Changing a nanobody's side chains against a bacterial DNA-binding domain

A surface that mixes charged and nonpolar side chains poses a chemical problem: a binder must cover the greasy parts without stripping water from charges it cannot pair. Such a site, built of helices and loops, lies on this target, a bacterial methylated-DNA-[protein]-cysteine S-methyltransferase DNA binding domain-containing protein.

Target sequence: MPRKDSKASADAQFRARVLELVAQIPRGKVVTYGQVATMVDSPRSARAVGGVLSGLKSGPPTELPWHRVINSRGGVSAPNEPHRFQVQRALLEAEGVVFRENGTCDLKAFRWVAQGWSWE

Starting nanobody: QVQLVEYGGGSVQAGGYLRLSCVASGSISRIYYNGWYRQAPGKERELVASILNDGDTNYADSVKGRFTISRDNAKNTVYLQMNSLKPEDTAVYYCAAIISSSDYDLYWGQGTQVTVSS

Structure prediction before any mutation:
């Protein structure tokens, strides 16, 4: 099998695992990109999680809750498109997530604790 | 192309009430989110109340039990009923919406002043 096809298959499997996990995040809860990476057994792949989710941010959040994945400080990240992080924040606020003046939420209060996982 | 216009602001005595409305017009295919925000002088804009396309609502703690958000989808209009008004409710109130006209961006109205005197 060509090495190109093996890498493409591995990338497709990673994407599928990320999307499957993100679909499970409950309303009003958040996870970080690093937590998603850890939960799909690729703990150094937080940037790659961001890449998977960036392709979804132009679509409706009712299909897949991409807005529930946030950065490690409890904030939304869209430095090149500041109006887009306002959408993510608005959706999270509609679900009851509270943001401080500095644009971050309290991860201790809003972090999703999935069954069988420890975040320590 | 999409405009949000707020109506119903004004001055009222503490303990009074006001009803704000926000009419969306233009090339609108779907509204996924409506929110009412407020900004007092020298403060950051804060969420007051929101309603999702499935009807789920959320309120800031400071307005729970006093304010009610509702929506009339046939008129593309969202309402904020404000009861038991207090001087700390004084602010410019902004309507916001996430609208599927060409992208899923947050659109803002120009704001309406609400002033509550003691």
């Amino acid at each position: 099998m060509p090495r190109k096809d093996s890498k493409a298959s591995a990338d497709a499997q990673f994407r599928a695992r990320v999307l499957e996990l993100v679909a499970q995040i409950p309303r009003g809860k958040v996870v970080t990109y690093g937590q998603v990476a850890t939960m799909v057994d690729s703990p150094r792949s937080a940037r790659a999680v961001g890449g998977v989710l960036s392709g979804l941010k132009s679509g409706p959040p009712t299909e897949l809750p991409w807005h529930r994945v946030i950065n490690s400080r409890g904030g939304v990240s869209a430095p090149n498109e500041p109006h887009r992080f306002q959408v993510q924040r608005a959706l999270l606020e509609a679900e009851g997530v509270v943001f401080r003046e500095n644009g971050t939420c309290d991860l201790k209060a809003f972090r999703w604790v999935a069954q069988g996982w420890s975040w320590e | 192309q999409v405009q949000l216009v707020e109506y119903g602001g004004g001055s009222v005595q503490a303990g009074g009430y006001l009803r704000l409305s926000c009419v969306a017009s233009g090339s609108i295919s779907r509204i996924y989110y409506n929110g009412w925000y407020r900004q007092a002088p020298g403060k950051e804009r804060e969420l007051v109340a929101s309603i999702l396309n499935d009807g789920d609502t959320n309120y800031a703690d400071s307005v729970k039990g006093r304010f009610t958000i509702s929506r009339d989808n046939a008129k593309n209009t969202v309402y904020l009923q404000m009861n038991s008004l207090k001087p700390e409710d004084t602010a410019v109130y902004y309507c916001a919406a996430i609208i599927s006209s060409s992208d899923y961006d947050l659109y803002w109205g120009q704001g309406t002043q609400v002033t509550v005197s003691s």

All structures here are models, and their implications for binding are estimates that no experiment has tested. Residues are numbered sequentially along each chain, without an antibody numbering scheme. Changes are always in the nanobody, and each candidate is compared with the parent, the best design up to that point.

The first candidate has arginine in place of Asn58, in CDR2, and underperforms in silico. Asn58 hydrogen-bonds to the backbone of the target's Glu93 and rests against Ala94. Arginine might seem suited to nearby glutamate, but the model finds no reliable binding arrangement, so the cause is unclear.

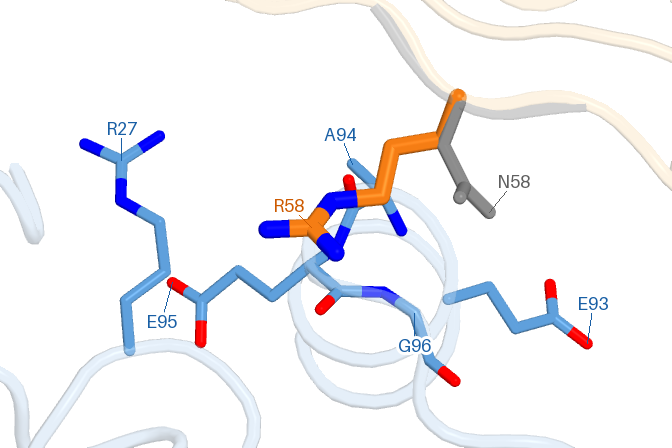
Arginine at 58, overlaid on the parent's pose near target Glu93, Ala94 and Glu95, with the old side chain gray, the new one orange and target residues blue. Each close-up shows one of several predicted models, with close polar atoms joined by dashes; the text goes by what most predictions agree on, which may be fewer bonds.

Valine in place of Tyr32, in CDR1, is disfavored by the calculation. The tyrosine lies against the target's Pro60, a natural partner for an aromatic ring. Valine may be too short to replace it, though this candidate's placement is too uncertain to tell.

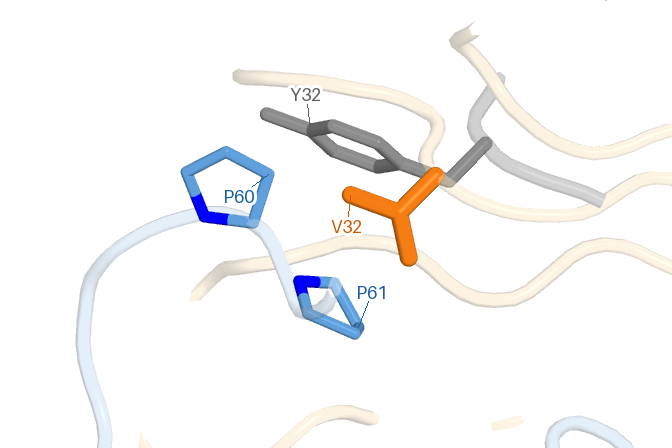
Valine at 32 with target Pro60 and Pro61.

With leucine in place of Tyr104 and histidine in place of Leu106, both in CDR3, the modelled interaction gets weaker. Tyr104 covers the target's loop from Ser58 to Pro60, while Leu106 meets helical Gln86 and Ala90. One site loses a ring and the other becomes more polar, but without a dependable pose neither can be blamed.

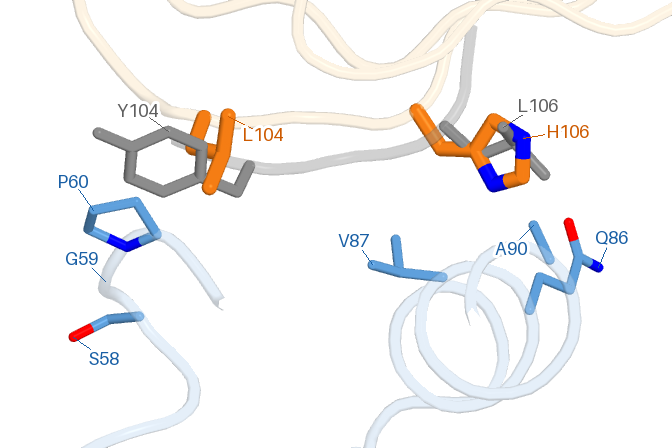
Leucine at 104 and histidine at 106, overlaid on the parent's pose near target Pro60, Gln86 and Ala90.

Asparagine in place of Asp103, together with tryptophan in place of Leu106, underperforms in silico. Neutralizing Asp103 removes the charge behind its salt bridge to the target's Arg84, and tryptophan may crowd Gln86 and Ala90. Both explanations are tentative, since the complex cannot be modelled with confidence.

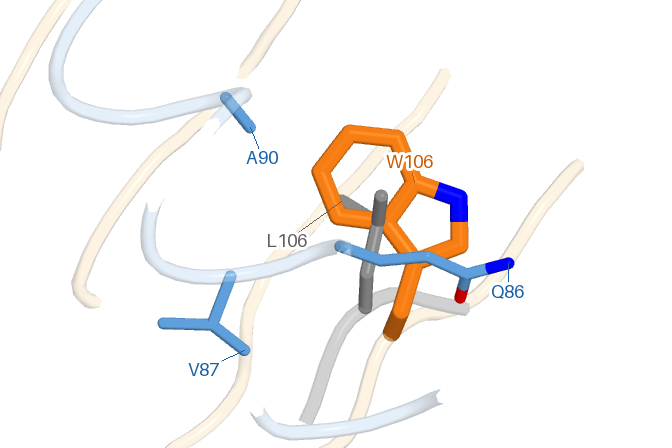
Tryptophan at 106 with target Gln86, Val87 and Ala90.

The next candidate carries tryptophan in place of Tyr33 and histidine in place of Asn53, and the calculation disfavors it. Tyr33, in CDR1, sits against the target's Ala90 and Ala94, whereas Asn53, in CDR2, has no lasting partner. A larger ring may fit those alanines poorly, but no trustworthy pose emerges to separate the changes.

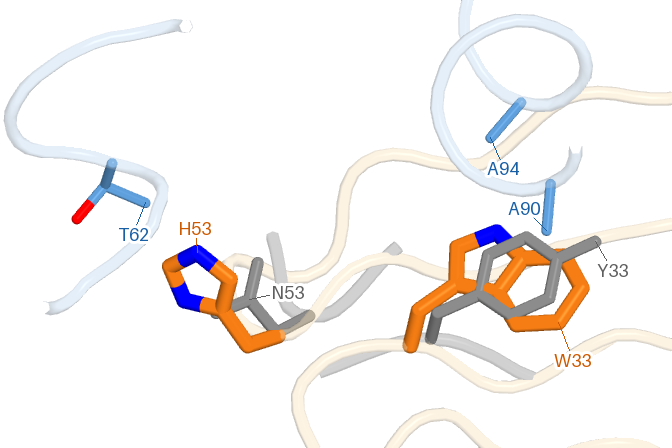
Tryptophan at 33 and histidine at 53 with target Thr62, Ala90 and Ala94.

Glutamate in place of Leu52, in CDR2, leaves the modelled interaction about the same. It keeps leucine's contact with the target's Ala94 and adds a salt bridge to Arg27, but also approaches the negative Glu95. Attraction and repulsion plausibly cancel.

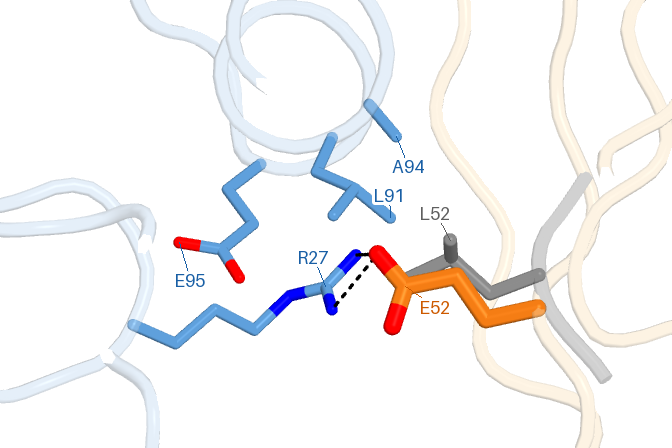
Glutamate at 52 with target Arg27, Ala94 and Glu95.

Asparagine in place of Asp105, in CDR3, performs much like the parent in silico. Aspartate only grazes the target's His83, Arg84 and Val87, while asparagine settles against His83 and hydrogen-bonds to it. A new bond may gain little when it merely replaces bonds to water.

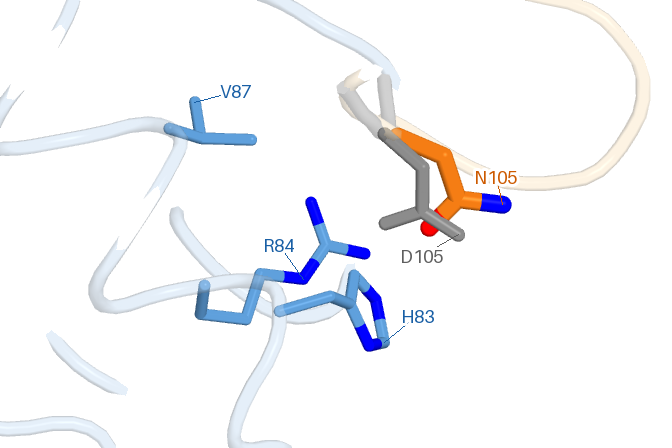
Asparagine at 105 with target His83, Arg84 and Val87.

Combining alanine in place of Ser50 with lysine in place of Tyr104 makes little difference to the calculation. Alanine, in CDR2, preserves the contact with the target's Ala94. Lysine trades the ring's coverage of the loop for a hydrogen bond to the Gly59 backbone. The binder's Tyr32 and Asp56 gain contact with target Pro61 and Arg27, respectively, perhaps compensating.

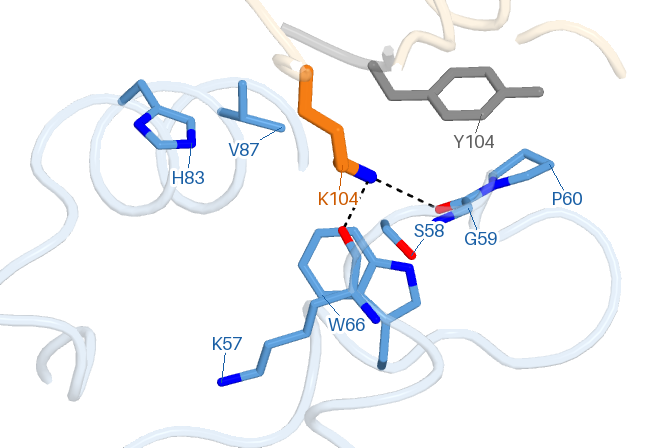
Lysine at 104 with target Ser58, Gly59 and Pro60.

With valine in place of Tyr33 and tryptophan in place of Tyr104, the modelled interaction gets much stronger. The nanobody shifts, and Trp104 lies against the target's Trp66, Val87 and Leu91 instead of the loop, a hydrophobic patch suited to a broad ring. Val33 keeps Ala94 but releases Ala90.

Elsewhere, the binder's Tyr32 reaches target Leu91 and hydrogen-bonds to Glu95, and its Ser50 bonds to the Ala94 backbone. Asn58 loses its packing against target Ala94, and Leu106 against Ala90. Shrinking one side chain while enlarging another may permit this reseating, but neither is tested alone. Both changes pass into the new parent.

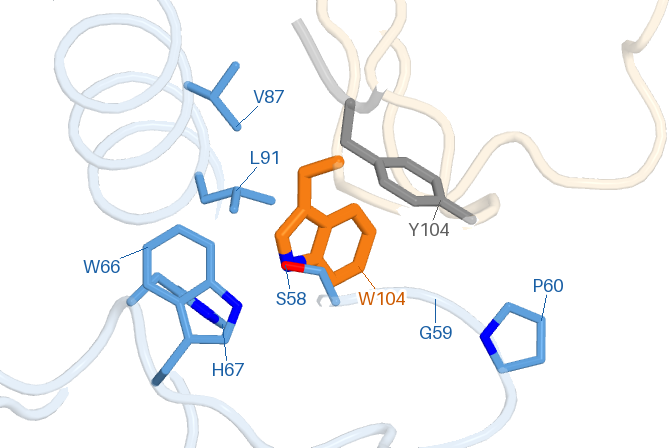
Tryptophan at 104 with target Pro60, Trp66, Val87 and Leu91.

Leucine in place of Ser100, in CDR3, and phenylalanine in place of Trp104 together draw level with this parent in silico. Leucine reaches the target's Glu63, where serine has no steady partner. Phenylalanine retains Trp66 and Val87 and exchanges Leu91 for Arg84, so a smaller ring seems able to serve in this combination.

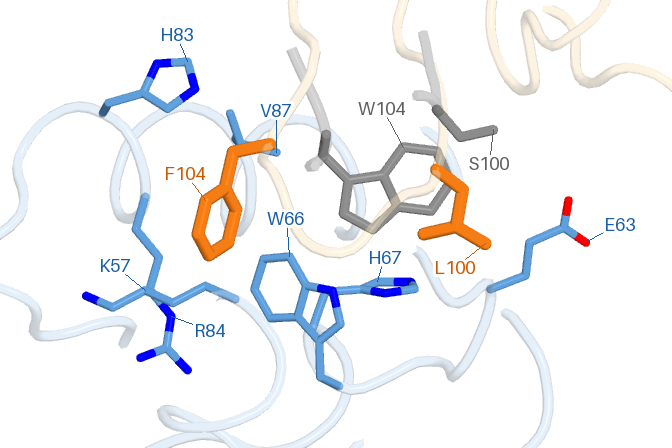
Phenylalanine at 104 and leucine at 100 with target Glu63, Trp66, Arg84 and Val87.

Serine in place of Asp54, with threonine in place of Leu106, is heavily disfavored by the calculation. In CDR2, the salt bridge to the target's Arg27 becomes an ordinary hydrogen bond. The shorter threonine loses Gln86 and just brushes Val87. Lost charge pairing, lost packing or both could be responsible.

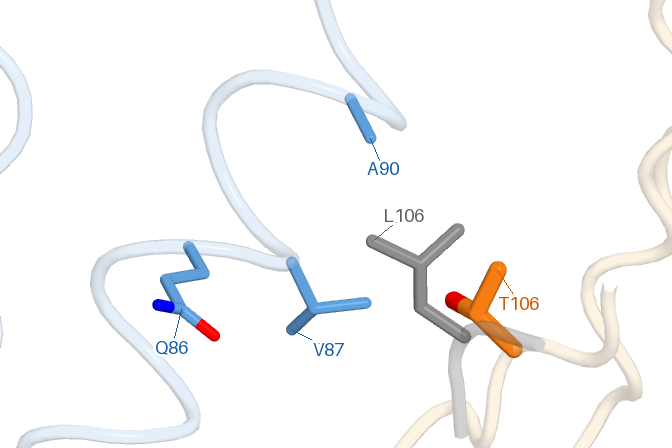
Threonine at 106 with target Gln86, Val87 and Ala90.

For tyrosine in place of Asn58 and serine in place of Asp105, the modelled interaction is essentially unchanged. The ring spreads over the target's Ala94, Glu95 and Gly96 but forfeits a hydrogen bond to the Ala94 backbone, apparently an even trade. Ser105 remains peripheral, and the binder's Asp103 loses touch with target Lys57.

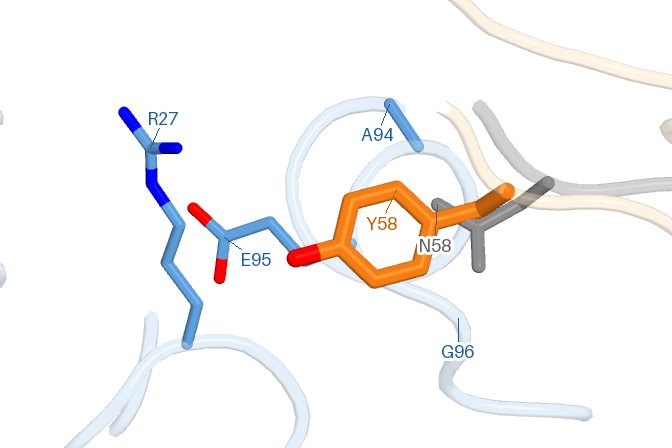
Tyrosine at 58 with target Ala94, Glu95 and Gly96.

Phenylalanine in place of Leu52 outperforms the parent in silico. It keeps leucine's contacts with the target's Arg27 and Ala94 and extends to Glu95. A flat, neutral ring can lie along both charged side chains without repelling either, which may explain the advantage. The binder's framework Tyr37 also gains contact with target Glu93 and a bond to the Ala90 backbone. Tyr32 reaches target Thr62 but loses its bond to Glu95. Phe52 is carried forward.

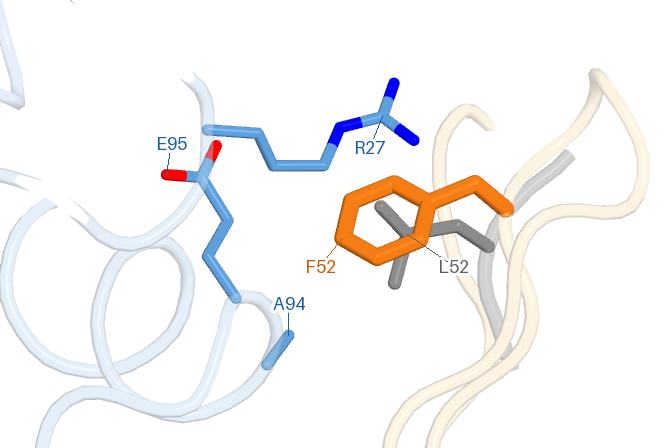
Phenylalanine at 52 with target Arg27, Ala94 and Glu95.

Lysine in place of Asn58 and isoleucine in place of Trp104 are, together, neither favored nor disfavored by the calculation. Lysine gives up the bond to the target's Ala94 backbone and lies along Arg27 and Glu95. In this parent Trp104 spans target Gly59 to Pro61 and Val87, with hydrogen bonds to Gly59 and His83. Isoleucine loses those bonds but touches Pro61, Trp66 and Val87, and the binder's Leu106 also reaches Val87. Nonpolar contact may make up the difference.

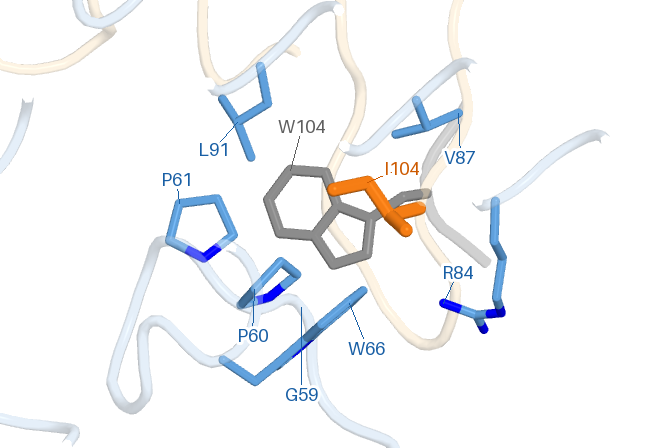
Isoleucine at 104 with target Pro61, Trp66 and Val87.

When the candidate has isoleucine in place of Ser100 and serine in place of Asp105, the modelled interaction gets stronger. Ser100 touches the target's Pro60, whereas isoleucine reaches Glu63 and Leu91, extending the nonpolar cover. Ser105 only skims Val87, so isoleucine is the likelier contributor, though it is never isolated. The binder's Leu106 gains target Val87, while Trp104 loses its Gly59 bond, and Tyr32 and Tyr37 each give up some packing. Both changes enter the parent.

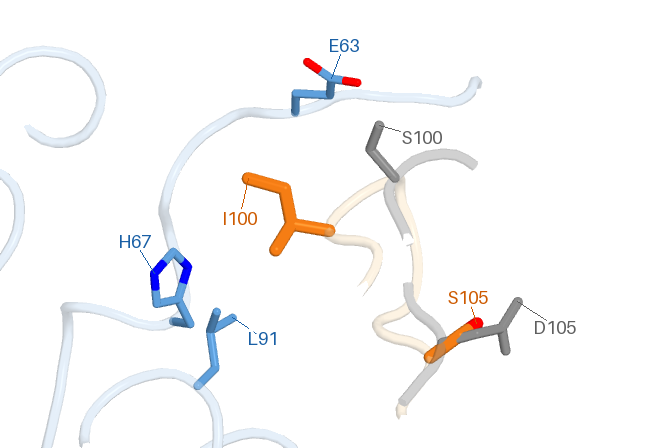
Isoleucine at 100 and serine at 105 with target Glu63, His67 and Leu91, the earlier binder overlaid on the new pose.

A candidate with glutamate in place of Phe52 and leucine in place of Ile100 underperforms in silico. Glutamate again forms a salt bridge with the target's Arg27 at the price of approaching Glu95. Leucine touches Pro61 instead of Glu63 and Leu91. The binder's Tyr32 also abandons target Arg27 and Leu91 for Glu63. Repulsion and reduced cover of Leu91 may both matter.

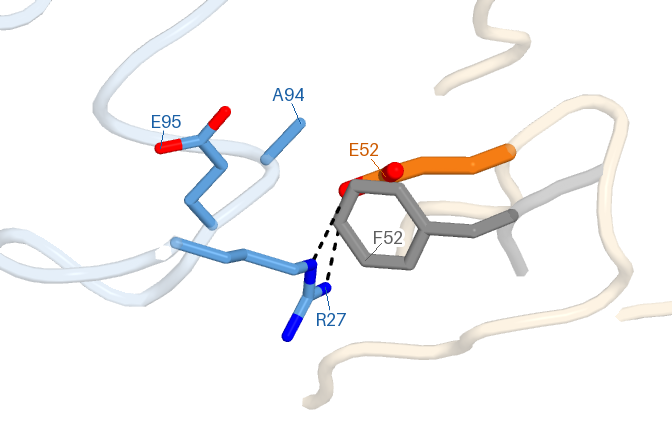
Glutamate at 52 with target Arg27, Ala94 and Glu95.

Phenylalanine in place of Ser105 brings no clear change in the modelled interaction. Like serine, the ring scarcely meets the target's Val87, so its bulk seems unused. Elsewhere the binder's Arg30 gains a salt bridge to target Glu63, while its Glu44 loses one to target Arg89.

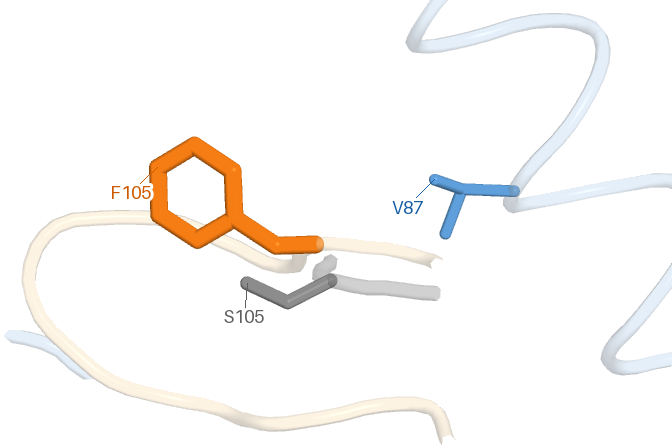
Phenylalanine at 105 with target Val87.

Arginine in place of Ser102, in CDR3, roughly matches the parent in silico. Serine hydrogen-bonds to the backbone of the target's Pro60 and Thr62. Arginine instead stretches along Lys57 and Pro61 and bonds to the Gly59 backbone, apparently an equivalent way to hold this loop.

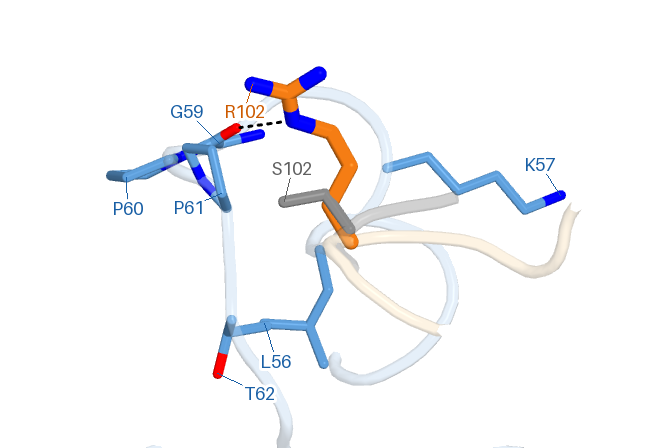
Arginine at 102 with target Lys57, Gly59, Pro61 and Thr62.

With glycine in place of Asn58 and leucine in place of Ser102, the modelled interaction gets far weaker. Asn58 by now only skirts the target's Glu93 to Gly96, but glycine could loosen the binder's backbone. Leucine's side chain cannot hydrogen-bond to the target loop as serine and arginine can. No convincing pose is found, so either explanation remains possible.

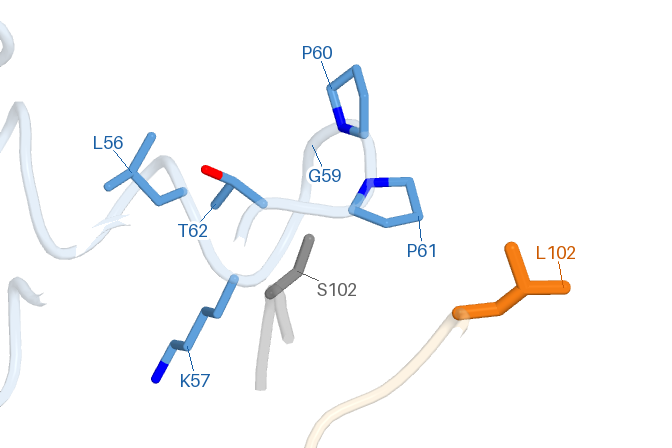
Leucine at 102, overlaid on the parent's pose near target Pro60, Pro61 and Thr62.

The best design overall carries Val33, Phe52, Ile100, Trp104 and Ser105. It far outperforms the starting nanobody in silico, with a confidently predicted interface.

Final nanobody: QVQLVEYGGGSVQAGGYLRLSCVASGSISRIYVNGWYRQAPGKERELVASIFNDGDTNYADSVKGRFTISRDNAKNTVYLQMNSLKPEDTAVYYCAAIIISSDWSLYWGQGTQVTVSS

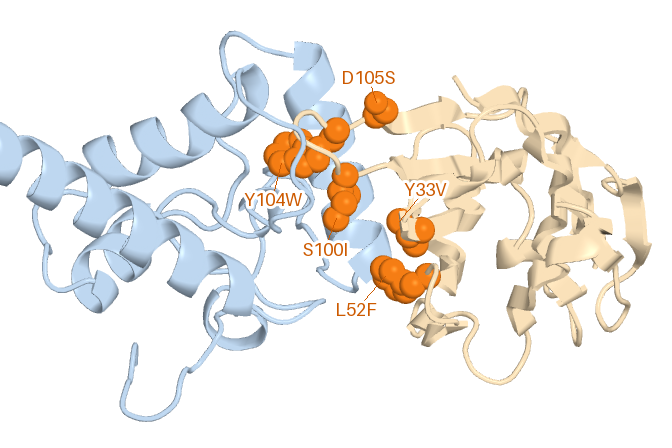
The final complex, with the target pale blue, the binder pale orange and the side chains that differ from the start as orange spheres.

The predictions favor nonpolar cover of the target's Trp66, Val87, Ala90, Leu91 and Ala94, supplied by the binder's Val33, Leu47, Ile98, Ile100, Trp104 and Leu106. Tryptophan at 104 arrives with a compact residue at 33, although phenylalanine and isoleucine hold level in later combinations. A neutral aromatic is favored at 52, between target Arg27 and Glu95.

Around this core, the favored design keeps polar partners. Its Asp54 and Asp56 pair with target Arg27, and its framework Glu44 and Arg45 with target Arg89 and Glu93. Tyr32 hydrogen-bonds to target Arg27, Arg68 and Glu95, while Tyr37, Ser50 and Ser102 bond to target backbone. Position 105 tolerates varied chemistry.

The calculations argue against shrinking Tyr32 to valine, placing arginine at 58, or trading the ring at 52 for an acid. With less certainty, because the changes come in pairs, they also discourage removing Asp54's charge, replacing Leu106 with a polar or bulky residue, and combining glycine at 58 with leucine at 102.